# Covering an acidic helical face on a chorismate mutase domain: a step-by-step design review

The surface covered by this binder is a helical face rich in acidic side chains, with a smaller nonpolar patch among them. The target is a chorismate mutase domain-containing protein from an unclassified Candidatus Gracilibacteria; enzymes of this family convert chorismate to prephenate. The binder is a 94-residue minibinder that lays two of its helices, helix 2 and helix 3, against that face. Everything said here about structure or binding was computed, and nothing was measured.

Target sequence: MKNLKNLREKIDEIDFLIIELLSERFDVVKEIGDVKKQNGVENPFDEKRWKEVLERNAKKAEEIGISKDFVEKIWEEIHKESLKIEK

Starting binder sequence: SESERFFRALEGELERLLRLARAGKLDYSETFAIFYAINPVFRQQLRARRRRVYASPSLSPAEKQRRLAQIRADAARLTELARIYLPRYRRATQ

In silico complex, binder last:
């Protein structure tokens, strides 16, 4: 019971940090979108960049024992939100 | 500097909360709830700084880049302070 409560507290801390890192990532995505607008660029290498990011993150997941499919799904959702923010 | 004032205020709040937890005045749930209320106030101040950079038409692209880089560094430090303090609060309330 005490061990379970302590572990749940650690999860809450980890979740807080995950959300903070996502916020930082989205702030950078917003900055990228602003640069594209200033340059009038519809970025033709976004698909290439996306593929590189997805492949690298999936490889990292495998190396540390996290499901590749799970990480791919997570980054697909992050990408969807990033496209909304970038516009 | 704006960054120095920002972190002086933030670290002051984090240390005050730690002292309350160590004095036995708060359990972990109460301590975490207060921390959770403090952090977004400071995160919002960083967003306000970012908005001001974007709203400054007279800044050169290089100056905008330098200011945004400093804000990114400050955001990373804000997250690192959470990583440092959250275990301290948990330990203080055990």
């Amino acid at each position: 019971m005490k061990n379970l409560k302590n572990l749940r507290e650690k999860i809450d801390e980890i979740d807080f940090l995950i959300i903070e890192l996502l916020s930082e990532r989205f702030d950078v995505v917003k900055e990228i979108g602003d640069v594209k607008k200033q340059n009038g660029v519809e970025n033709p290498f976004d698909e290439k960049r996306w593929k590189e990011v997805l492949e690298r993150n999936a490889k990292k997941a495998e190396e540390i024992g996290i499901s590749k499919d799970f990480v791919e799904k997570i980054w697909e959702e992050i990408h969807k939100e990033s496209l909304k923010i970038e516009k | 500097s704006e960054s120095e004032r920002f972190f002086r205020a933030l670290e002051g709040e984090l240390e005050r909360l730690l002292r309350l937890a160590r004095a036995g005045k708060l359990d972990y749930s109460e301590t975490f709830a207060i921390f959770y209320a403090i952090n977004p106030v400071f995160r919002q101040q960083l967003r306000a700084r970012r908005r001001r950079v974007y709203a400054s038409p007279s800044l050169s692209p290089a100056e905008k880049q330098r200011r945004l880089a400093q804000i990114r560094a400050d955001a990373a430090r804000l997250t690192e302070l959470a990583r440092i303090y959250l275990p301290r609060y948990r330990r203080a309330t055990q």

On the target, Glu9, Asp12, Glu13, Glu20, Glu24, Asp27, Glu31 and Asp34 supplied the negative charge, while Phe16, Leu17 and Leu21 formed the nonpolar patch. In the starting model, the binder's helix 2 met them with Tyr28, Phe32, Phe35, Tyr36, Asn39, Arg43, Arg47, Arg50 and Tyr54. Helix 3 added Leu68, Arg72, Ala75, Thr79, Ala82, Arg83, Leu86 and Arg90. Each step below was compared with the best design so far, which at first was the starting design.

## Step 1: R90Y

Binder Arg90, near the end of helix 3, formed a salt bridge with target Glu13 and lay along target Lys10, a neighbor of like charge. The change replaced it with an uncharged aromatic residue. The modelled interface deteriorated, and the starting design stayed in place. Tyr90 could not be positioned reliably in the model, so its new contacts are unknown. Loss of the salt bridge with Glu13 is a likely reason.

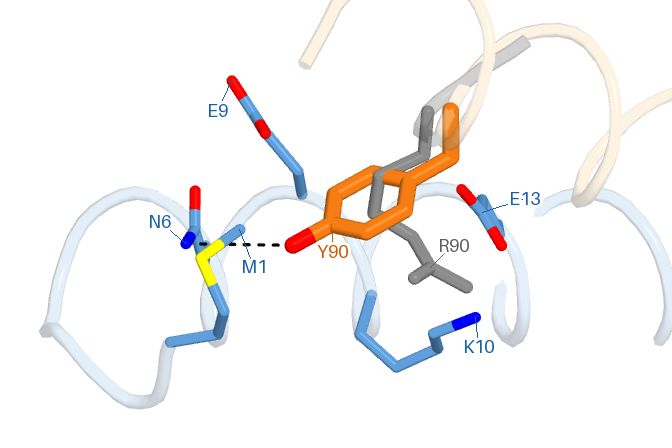
R90Y in close-up, with the old side chain in gray, the new one in orange and target residues Asn6, Glu9, Lys10 and Glu13 among those in blue. These views use one predicted model apiece and draw its polar contacts as dashes; the text counts only contacts that most of the models share.

## Step 2: Y36M + A75P

Two binder positions changed together. Tyr36, on helix 2, rested against target Phe16, and Ala75, on helix 3, sat against target Glu24. The pair was predicted to impair binding, and neither change was kept. Met36 still covered Phe16, but Pro75 made little contact with Glu24. Binder Leu68 also lost its contact with Glu31, and binder Ala82 its contact with Phe16. Proline fits poorly inside a helix, which may have contributed, though this step cannot separate the two changes.

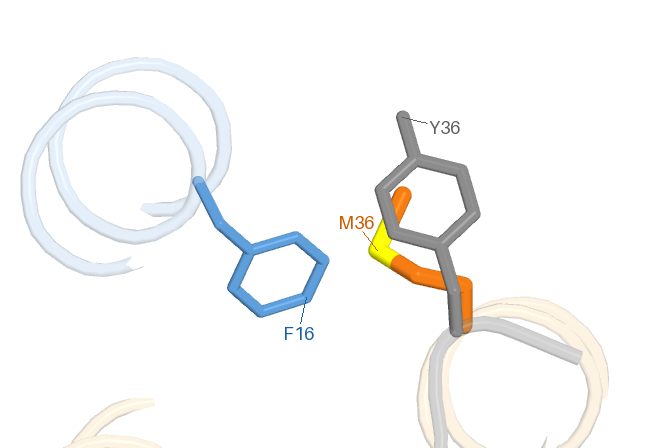
Y36M in close-up, with target residue Phe16.

## Step 3: N39R

Binder Asn39, in helix 2, touched target Phe16 and hydrogen-bonded to target Glu20. Arginine brought length and a positive charge to the same spot. The predicted effect was negative, so Asn39 stayed. Arg39 did form a salt bridge with Glu20, and binder Tyr28 gained contact with Glu13. In exchange, binder Arg43 lost its own salt bridge with Glu20, and binder Arg47 lost its hydrogen bond to Ser23. The new arginine probably competed with Arg43 for one acidic partner instead of adding a new one.

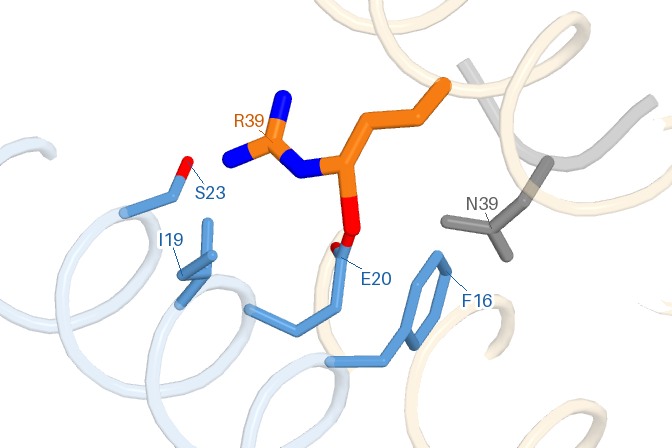
N39R in close-up, with target residues Phe16, Ile19, Glu20 and Ser23.

## Step 4: T79Y

Binder Thr79, on helix 3, hydrogen-bonded to target Glu24. The change put a much larger aromatic side chain there. The prediction hardly moved, and the best design so far was left unchanged. Tyr79 lay against Leu17, Glu20 and Leu21 but no longer hydrogen-bonded to Glu24, while binder Leu86 picked up contact with Leu17. Added nonpolar contact may have offset the lost hydrogen bond.

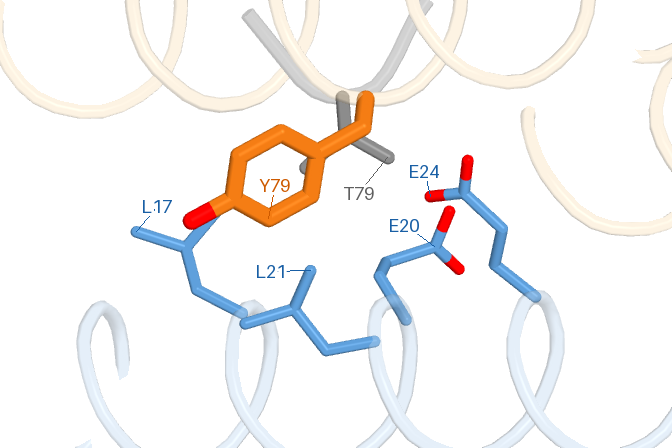
T79Y in close-up, with target residues Leu17, Glu20, Leu21 and Glu24.

## Step 5: R43Q

Binder Arg43, in helix 2, formed salt bridges with two target acids, Glu20 and Glu24. Glutamine is polar but carries no charge. This change was predicted to impair binding and was not carried forward. Gln43 kept only a hydrogen bond to Glu20, and the hydrogen bond between binder Arg47 and Ser23 disappeared. The likely reason is the loss of positive charge facing two acids.

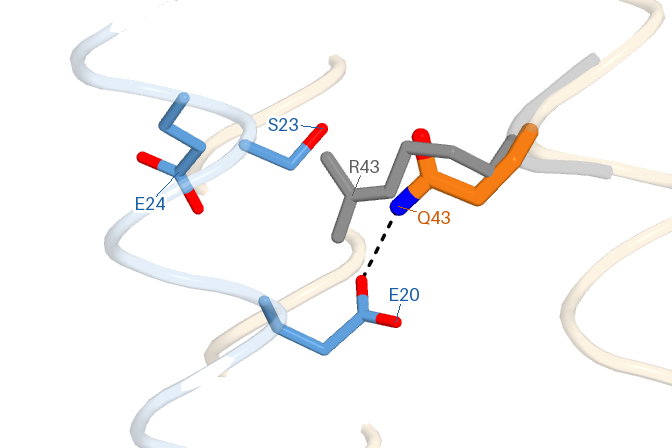
R43Q in close-up, with target residues Glu20, Ser23 and Glu24.

## Step 6: T79W

This step returned to binder Thr79 and its hydrogen bond to target Glu24, this time with tryptophan, the bulkiest of the standard side chains. The modelled interface deteriorated badly, and threonine remained. The model gave no dependable placement for Trp79, so contacts cannot explain the result. Excess bulk is one possibility, since the somewhat smaller tyrosine had been tolerated here.

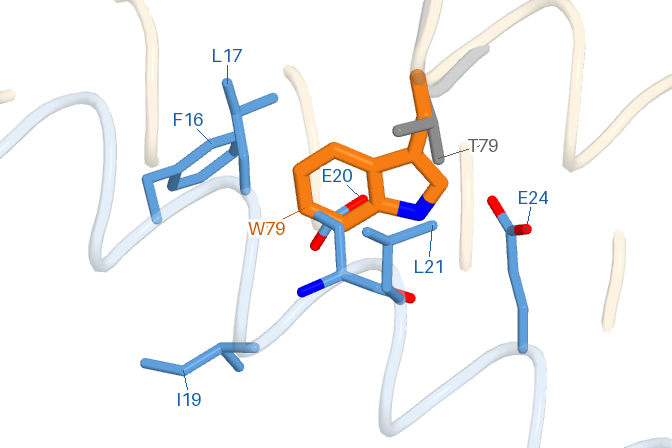
T79W in close-up, laid onto the earlier design's pose, with target residues Phe16, Leu17, Ile19, Glu20, Leu21 and Glu24.

## Step 7: R72G + L86H

Both changes fell on helix 3. Binder Arg72 formed a salt bridge with target Glu31, and binder Leu86 covered target Glu13 and Phe16. Together, glycine and histidine had a strongly negative predicted effect, and the best design so far did not change. Neither new residue was placed with any confidence. The pair gave up a charge partner for Glu31 and a nonpolar partner for Phe16, and either loss could have mattered; the step does not show which weighed more.

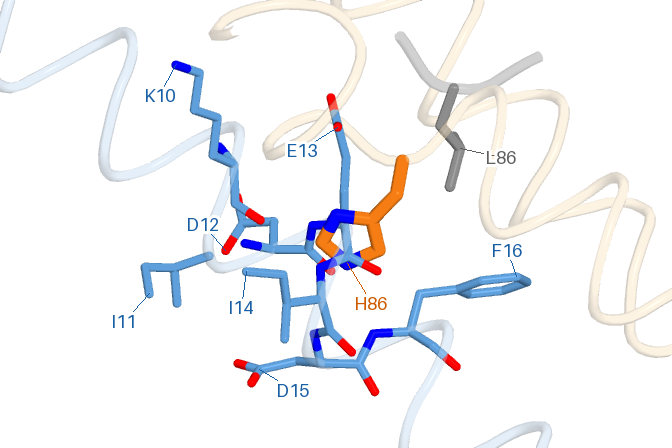
L86H in close-up, laid onto the earlier design's pose, with target residues Lys10, Asp12, Glu13 and Phe16 among those drawn.

## Step 8: R43K

Binder Arg43, with its salt bridges to target Glu20 and Glu24, was changed again, now to the other long, positively charged residue. The predicted effect was neutral, and arginine was retained. Lys43 kept the salt bridge with Glu20 but not the one with Glu24. Binder Tyr28 gained contact with Glu13, and binder Phe32 with Phe16. Preserved positive charge probably explains why lysine held up where glutamine had not.

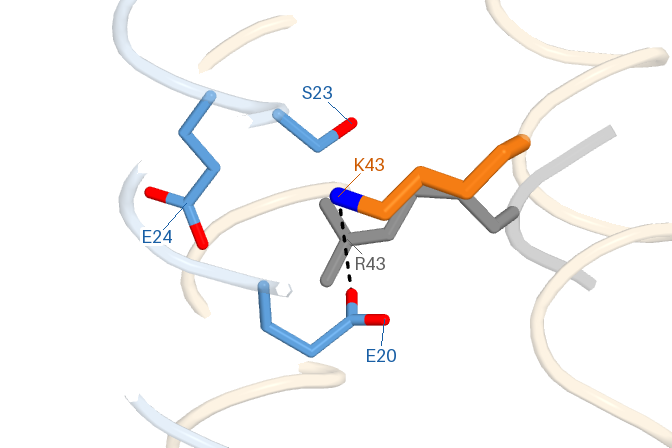
R43K in close-up, with target residues Glu20, Ser23 and Glu24.

## Step 9: F32L + F35L

Two phenylalanines on the binder's helix 2 became leucines. Phe32 had rested against target Asp12, and Phe35 against target Phe16. The modelled interface improved, and both changes were carried forward in a new best design so far. Each leucine kept its predecessor's contact. Nearby, binder Asn39 now also touched Glu20, and binder Leu86 reached Leu17. The smaller side chains may have let their neighbors settle closer to the target, but the two changes were never tested apart.

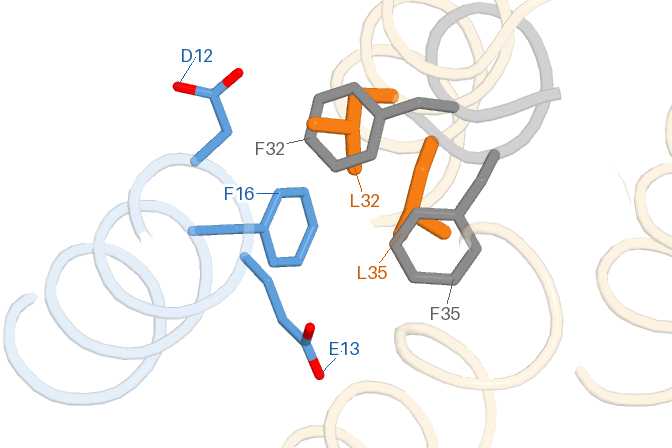
F32L + F35L in close-up, with target residues Asp12, Glu13 and Phe16.

## Step 10: R90K

In the updated design, binder Arg90 still formed its salt bridge with target Glu13, touched Glu9 and lay near the like-charged Lys10. Lysine kept the positive charge. Even so, the predicted effect was strongly negative, and arginine stayed. Lys90 made only faint contact with Asn6 and Lys10 and lost the salt bridge. The side chain of binder Tyr36 gained a hydrogen bond to the backbone of Phe16, but contacts from binder Arg47 to Asp27, Arg83 to Leu17 and Leu86 to Phe16 were lost. Charge alone evidently did not suffice in the model; losing the Glu13 salt bridge is the plainest likely reason.

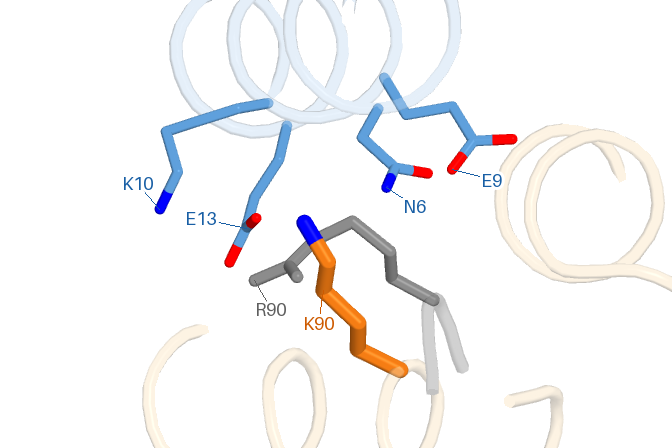
R90K in close-up, with target residues Asn6, Glu9, Lys10 and Glu13.

## Step 11: R90Y

The tyrosine from the first step was tried again, now beside the two new leucines. Binder Arg90 had the same partners as in the previous step: Glu13, Glu9 and nearby Lys10 on the target. The change was again predicted to impair binding, and it was not adopted. This time Tyr90 could be placed, but it only grazed Asn6 and Glu9, while binder Arg72 gained contact with Glu31. The missing salt bridge with Glu13 is again the likely reason, although the contacts do not show why lysine fared even worse.

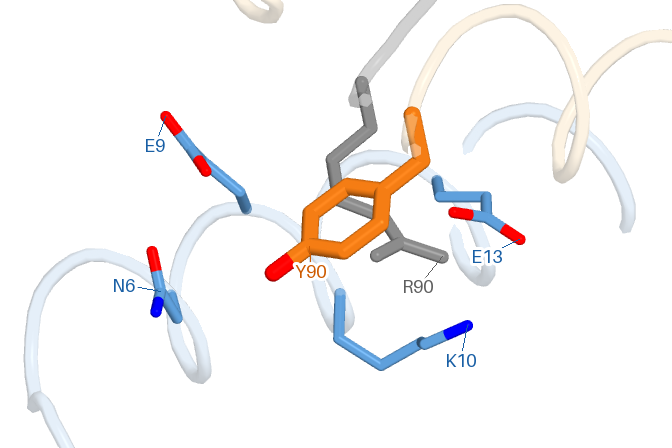
R90Y in close-up on the updated design, with target residues Asn6, Glu9, Lys10 and Glu13.

## Step 12: Y28W

Binder Tyr28, at the start of the helix 2 contact surface, rested against target Glu9. Tryptophan offered a larger aromatic side chain that can still hydrogen-bond. The predicted effect was positive, and Trp28 joined the best design so far. It covered both Glu9 and Asp12 and hydrogen-bonded to Asp12. The backbone of binder Ala76 also gained a hydrogen bond to Glu24. Broader contact plus a polar link to Asp12 probably accounts for the gain.

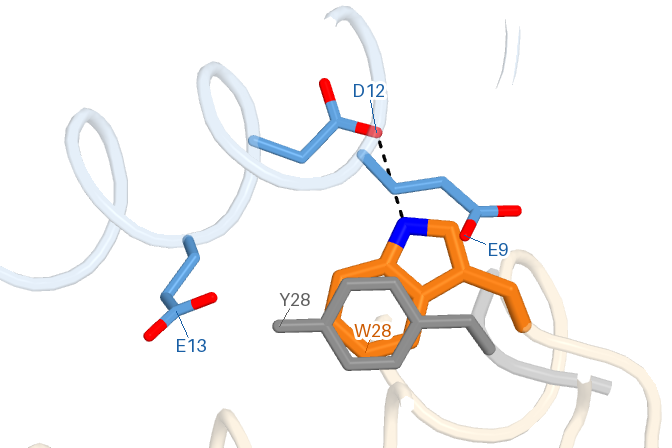
Y28W in close-up, with target residues Glu9, Asp12 and Glu13.

## Step 13: Y36W

Binder Tyr36, in the middle of helix 2, lay against target Phe16 and Ile19. Here too, tryptophan replaced tyrosine. The prediction came out about level, so Tyr36 was retained. Trp36 met the same two residues, while the hydrogen bond from the backbone of binder Ala76 to Glu24 was lost. One large aromatic residue probably did much the same job as the other against this nonpolar patch.

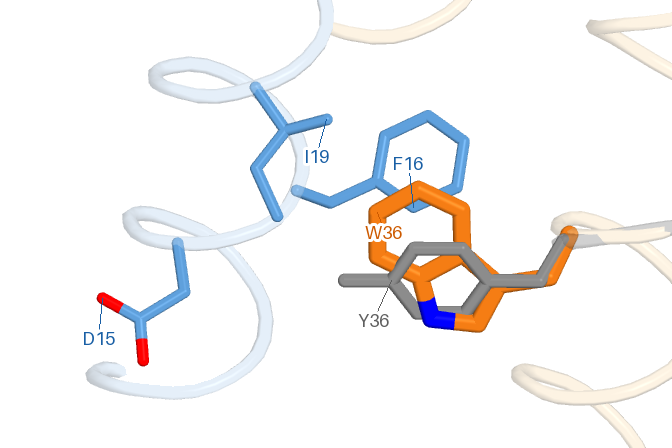
Y36W in close-up, with target residues Asp15, Phe16 and Ile19.

## Step 14: Y54Q

Binder Tyr54, toward the far end of helix 2, rested against target Asp34. Glutamine is smaller, polar and not aromatic. No real difference was predicted, and the best design so far kept its tyrosine. Gln54 made only marginal contact with Glu31 and Asp34. The tyrosine's contact may therefore have contributed little to the predicted binding.

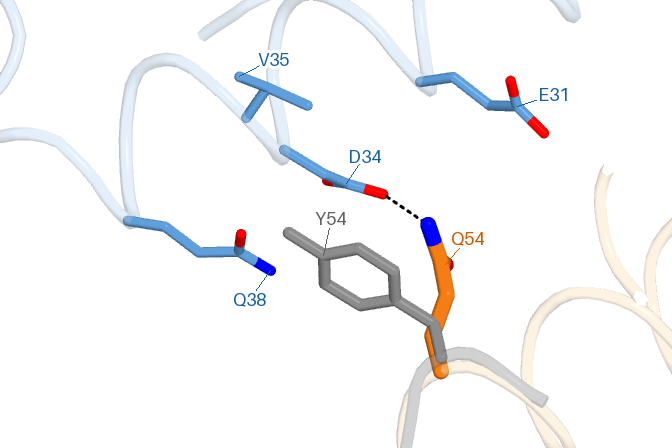
Y54Q in close-up, with target residues Glu31, Asp34, Val35 and Gln38.

## Step 15: N39S

Binder Asn39 touched target Phe16 and Glu20 and hydrogen-bonded to Glu20. Serine is smaller but still polar. This change was predicted to improve binding, and Ser39 was carried forward. It kept the hydrogen bond to Glu20 but not the broader contact. Binder Tyr36 lost its contact with Ile19, and the backbone of Ala76 its hydrogen bond to Glu24. Fewer contacts do not explain a gain; at most, they suggest that a small polar residue was enough beside Glu20.

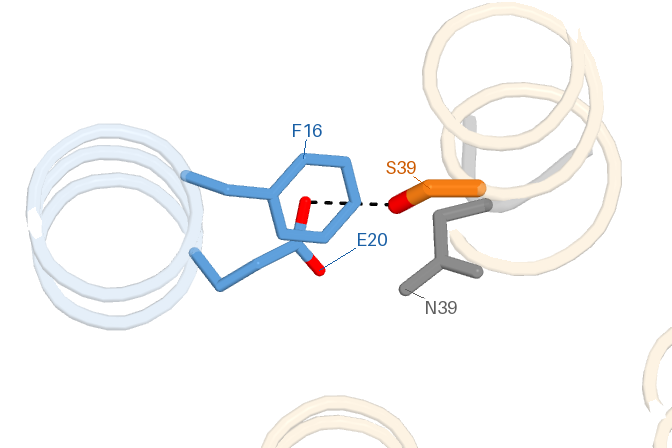
N39S in close-up, with target residues Phe16 and Glu20.

## Step 16: L35A + Y54R

Binder Leu35, introduced earlier, covered target Phe16, while binder Tyr54 rested against target Asp34. Alanine removed most of the first side chain, and arginine put a positive charge at the second position. Together they made the modelled interface much worse, and neither was kept. Neither residue had a reliable placement. Lost nonpolar cover over Phe16 is a plausible cause, but the two changes were not separated.

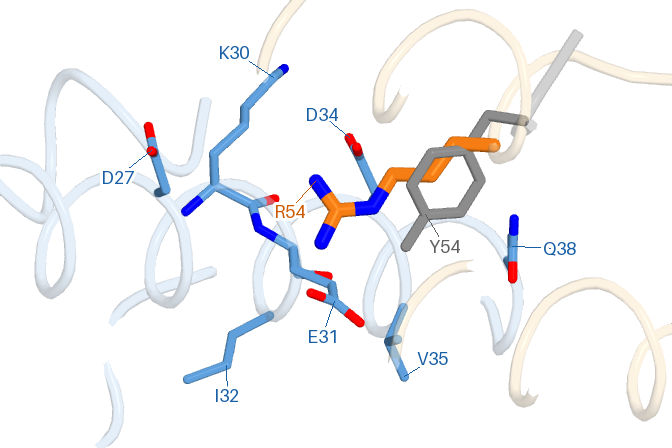
Y54R in close-up, laid onto the earlier design's pose, with target residues Asp27, Lys30, Glu31 and Asp34 among those drawn.

## Step 17: T79K

Binder Thr79 now touched target Leu21 as well as hydrogen-bonding to Glu24. Lysine placed a long, positively charged side chain near that acid. Binding was predicted to be severely impaired, and threonine stayed. Lys79 kept contact with Leu21 but formed no salt bridge with Glu24, while binder Tyr36 regained contact with Ile19. A charge set against a leucine without an acidic partner may have been costly, though the contacts do not account for so large a drop.

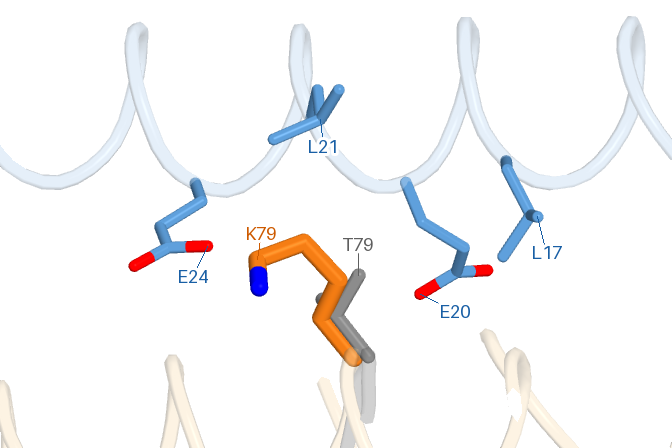
T79K in close-up, with target residues Leu17, Glu20, Leu21 and Glu24.

## Step 18: A76L

Binder Ala76, on helix 3, had only slight contact with target Glu24. Leucine added nonpolar bulk. The predicted effect was negative, and alanine was retained. Leu76 came no closer to Glu24, even though binder Arg43 gained a salt bridge with that residue and binder Ala75 a contact. The listed contacts do not explain the decline.

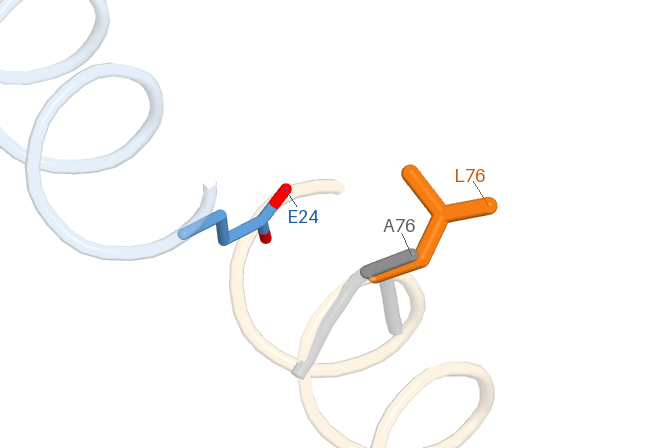
A76L in close-up, with target residue Glu24.

## The best design overall

The best design overall was the one reached with N39S. It combined F32L + F35L, Y28W and N39S, and its predicted binding was far better than that of the starting design, with a confidently modelled interface.

Final binder sequence: SESERFFRALEGELERLLRLARAGKLDWSETLAILYAISPVFRQQLRARRRRVYASPSLSPAEKQRRLAQIRADAARLTELARIYLPRYRRATQ

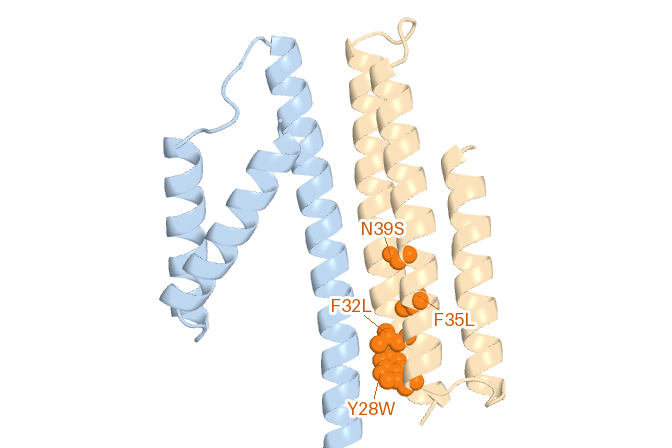
The whole final complex, with the target in pale blue, the binder in pale orange and the side chains of F32L, F35L, Y28W and N39S as orange spheres.

## What this target wants from a binder

The predictions favored nonpolar cover over target Phe16 and well-placed positive charge around it. On helix 2, position 28 favored tryptophan over tyrosine, beside Glu9 and Asp12. Leucines at 32 and 35 were favored over phenylalanines as a pair, with no credit assignable to either alone. Position 36 accepted tyrosine or tryptophan. Position 39 favored a small polar residue near Glu20, with serine ahead of asparagine, and arginine was best avoided there.

Position 43 needed a positive charge, from arginine or lysine. Arg47 and Arg50 met Asp27 and Asp34 in the final model, but were never varied. Position 54 tolerated glutamine; its arginine was tried only alongside L35A, so that warning remains uncertain.

On helix 3, arginine was clearly favored at 90, where neither lysine nor tyrosine kept the salt bridge with Glu13. Position 79 accepted threonine or tyrosine, but not tryptophan or lysine. Position 76 favored alanine over leucine. Arg72 opposite Glu31 and Leu86 over Phe16 looked worth keeping, though they were changed only together. Proline at 75 was doubtful for the same reason, having been tried only with Y36M. Overall, the predictions favored charge that found its own acidic partner, and added bulk or charge alone was no guarantee of a gain.